User: The target is an Fe/B12 periplasmic-binding domain-containing protein from unclassified Caudoviricetes.

Target sequence: MYPTDDSACNARQLIERRIVRQLVDEILIHDLWIGVYDGEEQHPITRDREAILDALINTDEDYVRLFGQPTNNDAPLGWVRLVYGNDGYDVICDYTTGIEHLIAKTNALADEIVAEEDAKSDPLFRVFFLGGSYADTREPQKLLAEQDPFKPQTRVVAIVDYFLTEEAGIGDAHRAVADFLGLVP

Starting minibinder: MKIELEALGLKATLYPDEETGGFLAVYEEPDGILDVVRLPIDLEDIKENPELVAEIIKERLEEMRKYR

A model of the two together, with the target as the first chain:
């Protein structure tokens, strides 16, 4: 196992797999059937999630074809073209415009991943203090330097990297820190 | 729920991040201060590729340490 040999490629592959899993799950929630064309082989039309996922990401690109029934006697309702090996979040390369509503949550996921990658260039941190207060800052090192052992409210207990706006992720991050520290059941 | 991850010399606790559909990784630095990183991964990534998840966490922790 060599997880460090190609870490940028590995991170890209995780992003691609996450988006692809969401795509498949979203299509199946709409009670549709999927036929995968991988550029070499047309796989059977199915609703079997694991069979679909096993057919994907074996070549440089795939077409996920959507059907209302388990046969190819009728034309597909539409298709999604997947292209691997670029930035990951752009794995959905193109799709039939008529099916956009069927993959809306997946497109939203991809957009959020783009926003997270963009936020890394100017990261905003949330610093939690002893006692449960917090401050948002781009310079957590200043708050660390200002800790005063005689002022418990200045003592830092956690630093949260969040790459969304100040409004995002507040509740979940707070609960995670509290649970880890054993402060709230 | 939470998931204890131990791989590649890293110990971290992973919590669902409901707002993004991903996970938060909580790591206790030697000084006792927690670093929390947001991960664009899901439960299947954690189960199938724990060492890759650990590598991503380690990379994000290195970036956070630049601001300490």
């Amino acid at each position: 196992m060599y997880p460090t040999d190609d870490s940028a490629c590995n991170a890209r592959q995780l992003i691609e797999r996450r988006i692809v899993r969401q795509l498949v799950d979203e299509i199946l929630i709409h009670d549709l059937w999927i036929g995968v064309y991988d550029g070499e082989e047309q796989h059977p039309i199915t609703r079997d999630r694991e069979a679909i996922l096993d057919a994907l990401i074996n070549t440089d690109e795939d077409y996920v074809r959507l059907f209302g029934q388990p046969t190819n006697n009728d034309a597909p309702l539409g298709w999604v073209r997947l292209v691997y090996g670029n930035d990951g979040y752009d794995v959905i390369c193109d799709y039939t415009t008529g099916i956009e509503h069927l993959i809306a949550k997946t497109n939203a996921l991809a957009d959020e991943i783009v926003a997270e990658e963009d936020a890394k260039s100017d990261p905003l941190f949330r610093v939690f203090f002893l006692g449960g207060s917090y401050a948002d800052t781009r310079e957590p090192q200043k708050l660390l330097a200002e800790q005063d052992p005689f002022k418990p409210q200045t003592r830092v207990v956690a630093i949260v990297d969040y790459f969304l706006t100040e409004e995002a992720g507040i509740g979940d991050a707070h609960r995670a820190v509290a649970d880890f520290l054993g402060l709230v059941p | 729920m939470k998931i204890e991850l131990e791989a590649l010399g890293l110990k971290a606790t992973l919590y669902p991040d409901e707002e993004t559909g991903g996970f938060l990784a909580v790591y206790e630095e030697p000084d006792g201060i927690l670093d929390v990183v947001r991960l664009p991964i899901d439960l299947e990534d954690i189960k199938e590729n724990p060492e890759l998840v650990a590598e991503i966490i380690k990379e994000r922790l290195e970036e956070m340490r630049k601001y300490r």

Expert: All structures and binding effects here are computed predictions, not measurements.

User: Suppose I introduce N49Y into the starting binder, our template. N49 lies in a loop against target L14. What happens to binding?

Expert: Predicted binding stays put. Y49 keeps L14 and also reaches target C9, so the ring seems to fit without adding much. The template is unchanged.

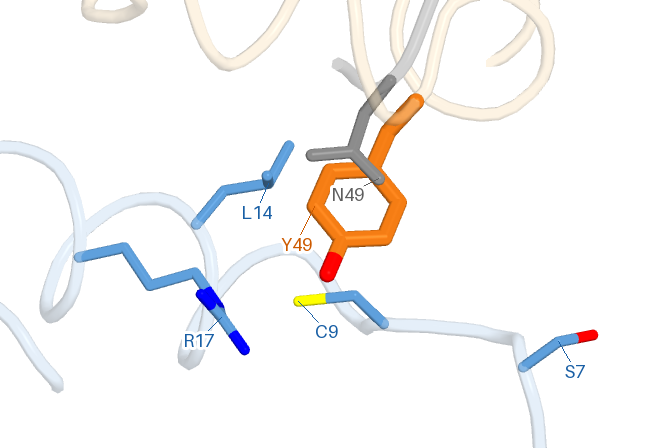
N49Y near target C9 and L14, with the old side chain gray, the new one orange and target residues blue. In every panel, a dashed line is a polar contact in that particular model; the discussion ignores those that don't recur across predictions.

User: P40S with R68Y: keep or toss? The P40 backbone hydrogen-bonds to target R18, and the terminal R68 touches target L144.

Expert: Either, as predicted binding is unaffected, so the template stands. S40 trades the R18 bond for one to target E116 and touches I113, while Y68 adds target I159. Gains and losses may cancel.

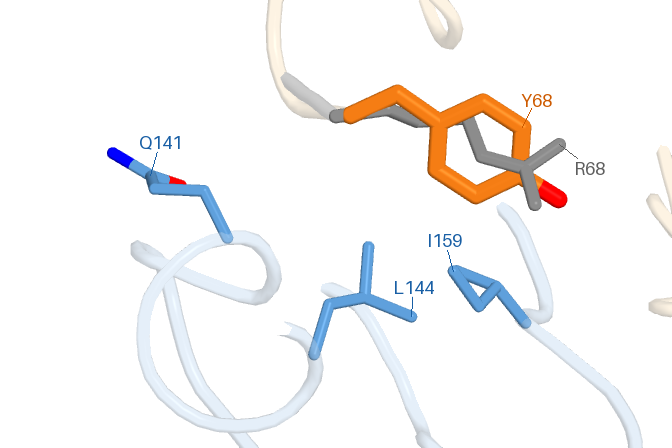
R68Y beside target L144 and I159.

User: Should V26A be considered a gain-of-binding variant? V26, on the third strand, rests against target F180.

Expert: No, it is predicted to be neutral and is set aside. A26 only grazes F180, but other binder residues surround that ring and probably compensate.

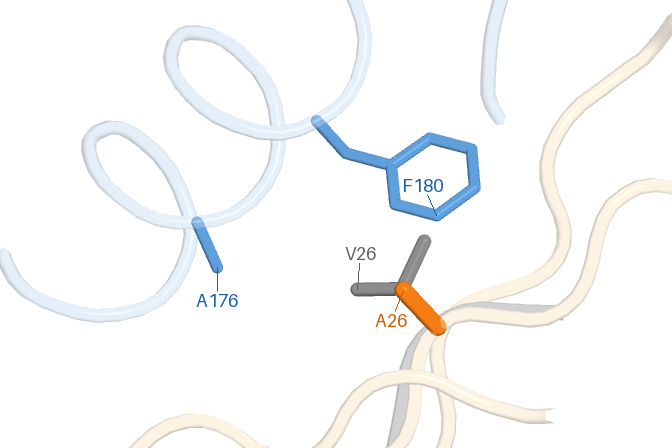
V26A beside target A176 and F180.

User: Is E19V with L34A worse than the template? Loop residue E19 touches target A168 and G169 and hydrogen-bonds to G169 and D172. L34 pairs its backbone with target V157 and I159 and touches A158, F180 and L181.

Expert: No, it is computed to be equivalent, so the template stays. V19 loses the hydrogen bonds but also removes a negative charge near D172. A34 gives up L181 yet keeps the strand pairing, which may matter more.

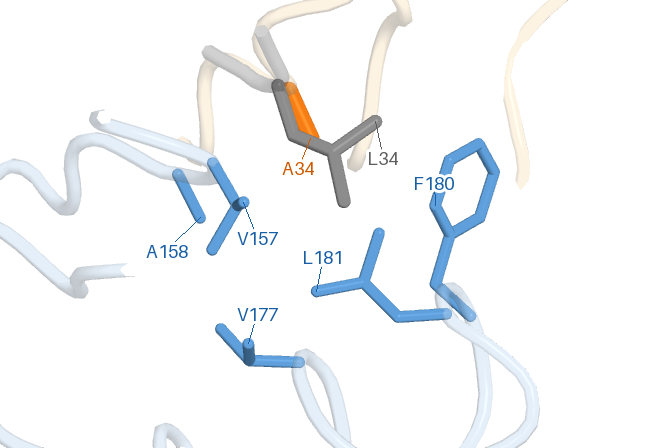
L34A near target A158, F180 and L181.

User: E55, on the second helix, has no lasting target contact. What happens with E55N?

Expert: Predicted binding holds level, and the change is dropped. N55 merely brushes target N10, probably too lightly to matter.

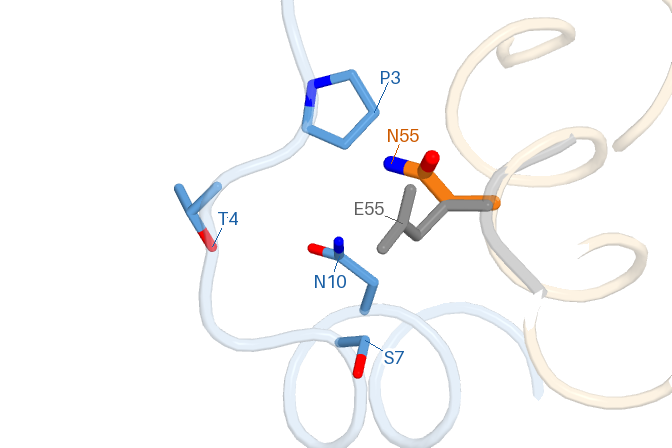
E55N near target S7 and N10.

User: E19D shortens the acid that touches target A168, G169 and D172. Keep or toss?

Expert: Either; the prediction is unaffected, and we retain E19. D19 still hydrogen-bonds to the G169 backbone, and any repulsion from D172 likely remains.

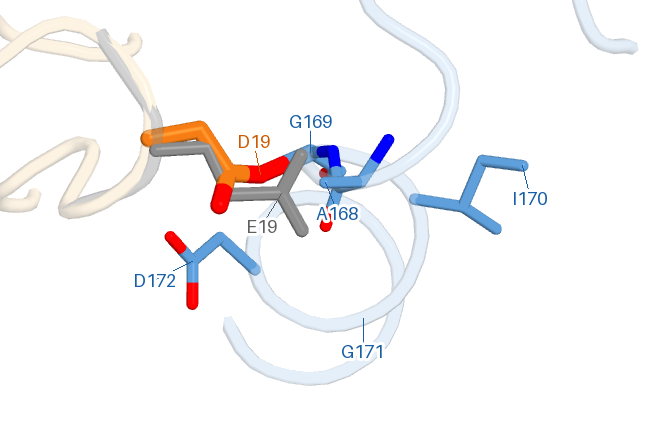
E19D beside target G169 and D172.

User: Does V36G with R68K gain binding? V36, on the fourth strand, pairs with target I159 and D161 and touches V160. R68 touches target L144.

Expert: No, the pair is neutral as modelled and is not carried forward. G36 loses V160 but preserves the backbone hydrogen bonds, which need no side chain. K68 still reaches L144.

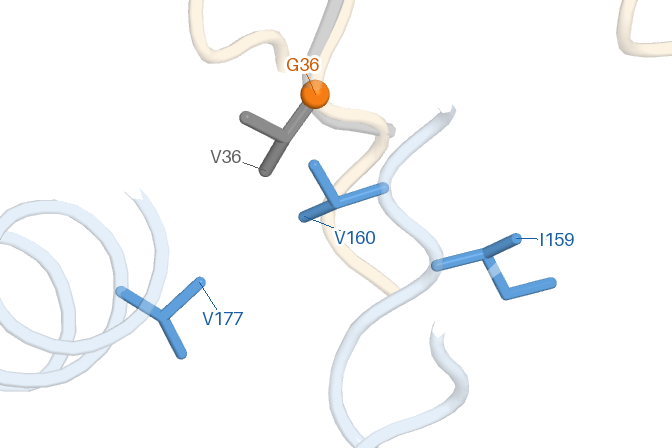
V36G beside target I159 and V160.

User: Is L34R with E55A worse than the template? L34 lies against target A158, F180 and L181, while E55 has no stable partner.

Expert: No, predicted binding is equivalent, so the template remains. R34 keeps those contacts and the strand pairing, perhaps because arginine's long hydrocarbon stem can stand in for leucine. A55 touches target P3.

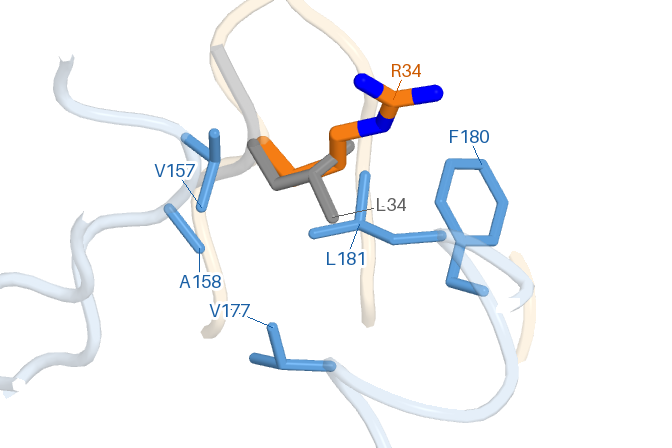
L34R near target A158, F180 and L181.

User: What happens if I introduce D17Y and R60L? D17 sits near the like-charged target D172. R60, on the second helix, forms a salt bridge with target D161 but lies near K120.

Expert: Predicted binding stays put, as does the template. Y17 leans on target G169 and D172, while L60 loses touch with the target. Relief from like charges may offset the loss of the salt bridge and of hydrogen bonds from binder E19 and G21.

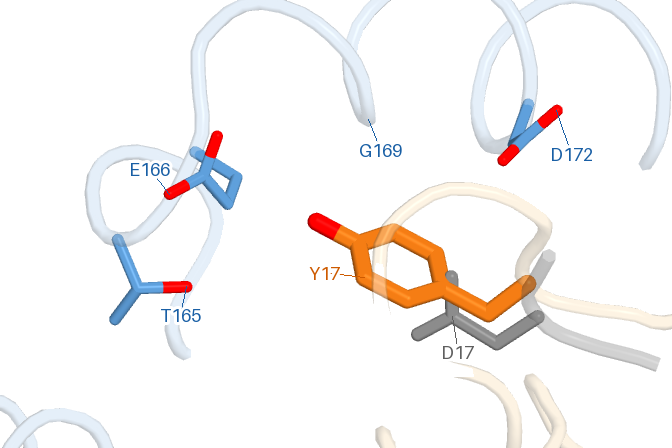
D17Y beside target G169 and D172.

User: I41F with E59S: keep or toss? Loop residue I41 grazes target L14 and R18, and E59 has no lasting contact.

Expert: Either, since computed binding is unaffected; we leave them out. F41 settles against L14 and S59 stays free. Backbone hydrogen bonds from binder E19 and G21 disappear, possibly cancelling any benefit.

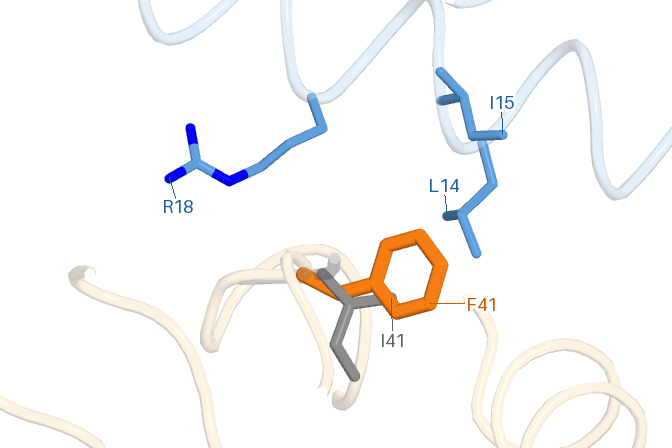
I41F near target L14, I15 and R18.

User: Is E48D with E59Q a gain-of-binding variant? Both glutamates are on helices, and neither consistently touches the target.

Expert: No, it is predicted to be neutral, and the template stands. Neither new residue finds a steady partner, which likely explains the tie.

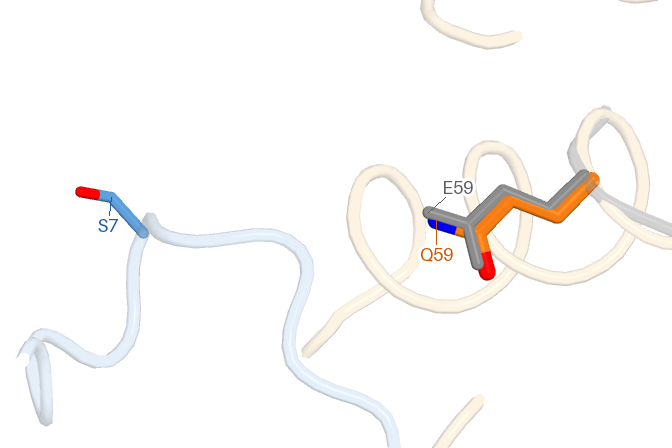
E59Q near target S7.

User: Is E19D with E59Q worse than the template? E19 hydrogen-bonds to target G169 and D172, and E59 is unengaged.

Expert: No, it is modelled as equivalent and is set aside too. D19 keeps those bonds and Q59 just skims target S7, so little differs.

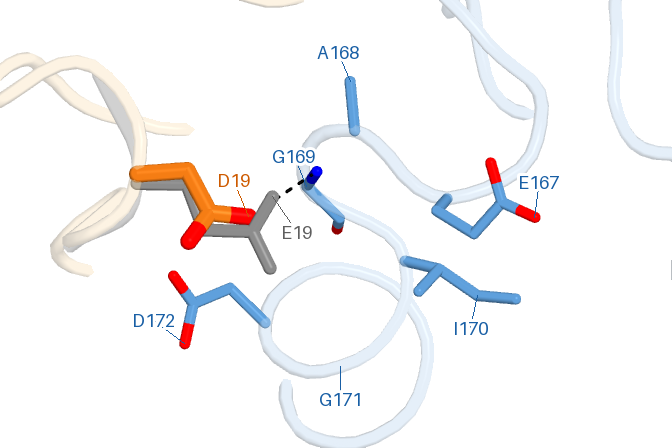
E19D beside target G169 and D172.

User: Suppose I introduce R38N and L52F. R38, on the fourth strand, touches target Y162 and F163. L52, on the second helix, touches target N10 and L14. What happens?

Expert: Predicted binding stays level, with no new template. N38 exchanges the aromatic contacts for hydrogen bonds to target D161, and F52 holds N10 but loses L14. The trades may balance.

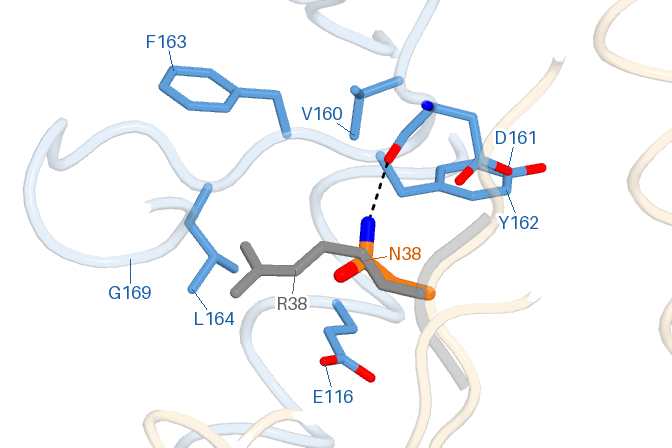
R38N near target D161, Y162 and F163.

User: E44D: keep or toss? E44, on the first helix, forms salt bridges with target R21 and R49, close to target E50.

Expert: Either; predicted binding is unaffected, so E44 stays. D44 keeps the salt bridges and sits clear of E50, suggesting that either acid suits this basic patch.

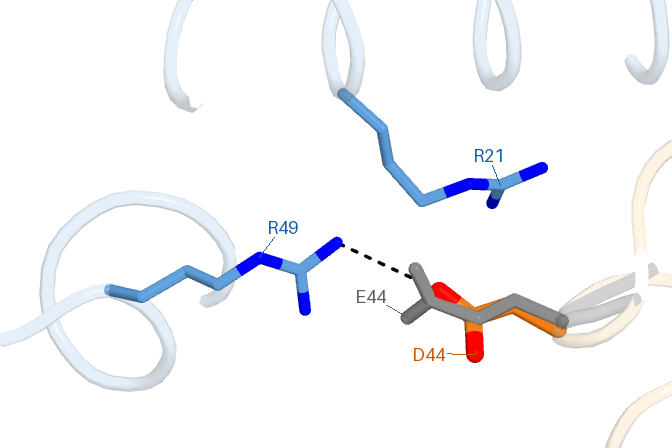
E44D with target R21 and R49.

User: Should I56L be considered a gain-of-binding variant? I56, on the second helix, rests against target A11.

Expert: Yes, it is predicted to gain binding and becomes the template. L56 itself only lightly touches target A11 and L14. Elsewhere, binder V53 now meets L14, D42 meets target R18, and R38 hydrogen-bonds to the target D161 backbone. Leucine, which branches farther from the backbone, may let the helix seat better.

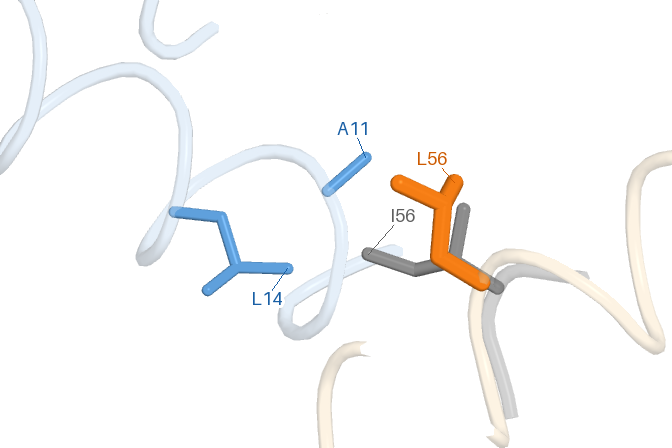
I56L beside target A11 and L14.

User: Is T13V with R38Y worse than this template? T13, on the second strand, touches target F180. R38 now touches target F163 and hydrogen-bonds to the backbones of D161 and G169.

Expert: No, it is predicted to be better, and both changes join the template. V13 keeps F180, with a methyl replacing the hydroxyl, which plausibly suits an aromatic neighbor. Y38 leaves arginine's partners to lie against target E116. Neither change appears alone, so the credit cannot be divided.

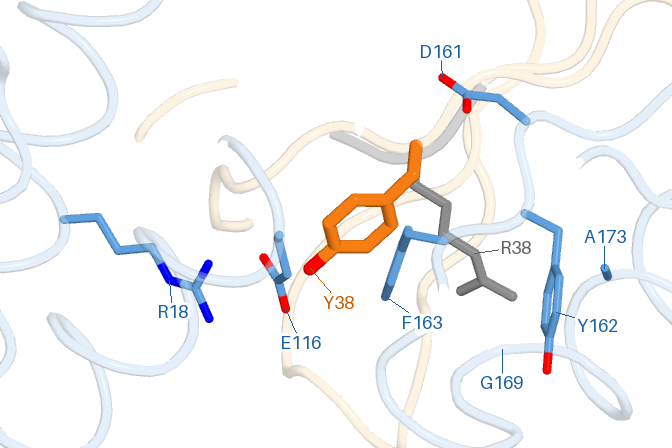
R38Y near target E116, D161, F163 and G169.

User: In this template, L56 sits against target A11 and L14. What happens with L56S?

Expert: Predicted binding decreases, so L56 stays. S56 hardly reaches either residue. A small polar side chain probably leaves this hydrophobic patch poorly covered.

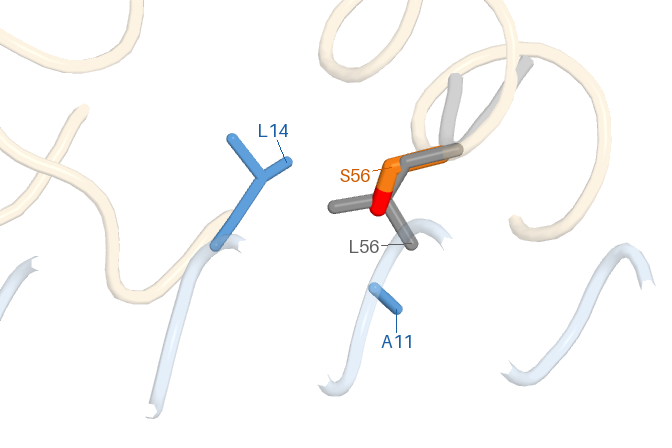
L56S beside target A11 and L14.

User: P16N with N49L: keep or toss? P16, on the second strand, grazes target D172, and N49 touches target L14.

Expert: Toss; predicted binding worsens sharply. Neither new residue holds a target contact. Binder P40 also loses target I15 and R18, and binder D42 no longer rests against R18. Removing proline's rigidity or altering the loop at 49 could shift the pose, but the pair does not reveal which is responsible.

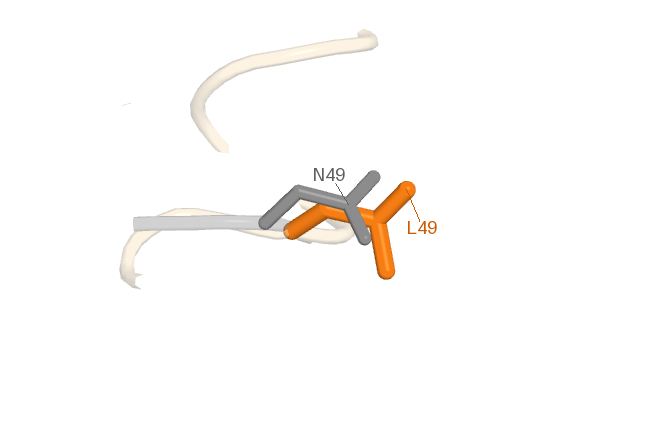
N49L with the old binder laid onto the new pose, and no target residue near enough to draw.

User: Which design is best overall?

Expert: The one carrying T13V, R38Y and I56L. It is predicted to bind far better than the start, with a confidently modelled interface.

Final sequence: MKIELEALGLKAVLYPDEETGGFLAVYEEPDGILDVVYLPIDLEDIKENPELVAELIKERLEEMRKYR

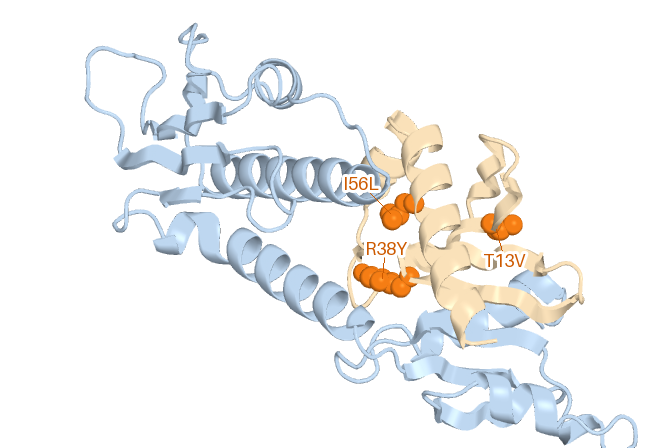
The final complex, with the target pale blue, the binder pale orange and side chains that differ from the start as orange spheres.

User: What does this target want from a binder?

Expert: The predictions favor a strand that pairs with target V157 to D161 through binder positions 34 and 36. That pairing survives very different side chains, so the backbone seems to matter most there.

They also favor hydrophobic cover on either side. Binder V13, V26 and L34 gather around target F180, with Y15 hydrogen-bonding to target D179. Binder I41, L52, V53 and L56 cover target L14, while M64 and Y67 lie against target F125. Position 56 gives the clearest lesson, with leucine predicted to beat both isoleucine and serine. Tyrosine at 38 and valine at 13 are favored as a pair.

Acids at binder 42, 44, 45 and 48 complement target R21, although removing their charge is untested. Positions 19, 55, 59 and 68 appear tolerant, and extra contacts alone do not reliably improve the prediction.

The predictions argue against a small polar residue at 56, and against combining P16N with N49L, which disengages the binder's loop at P40 from target I15 and R18.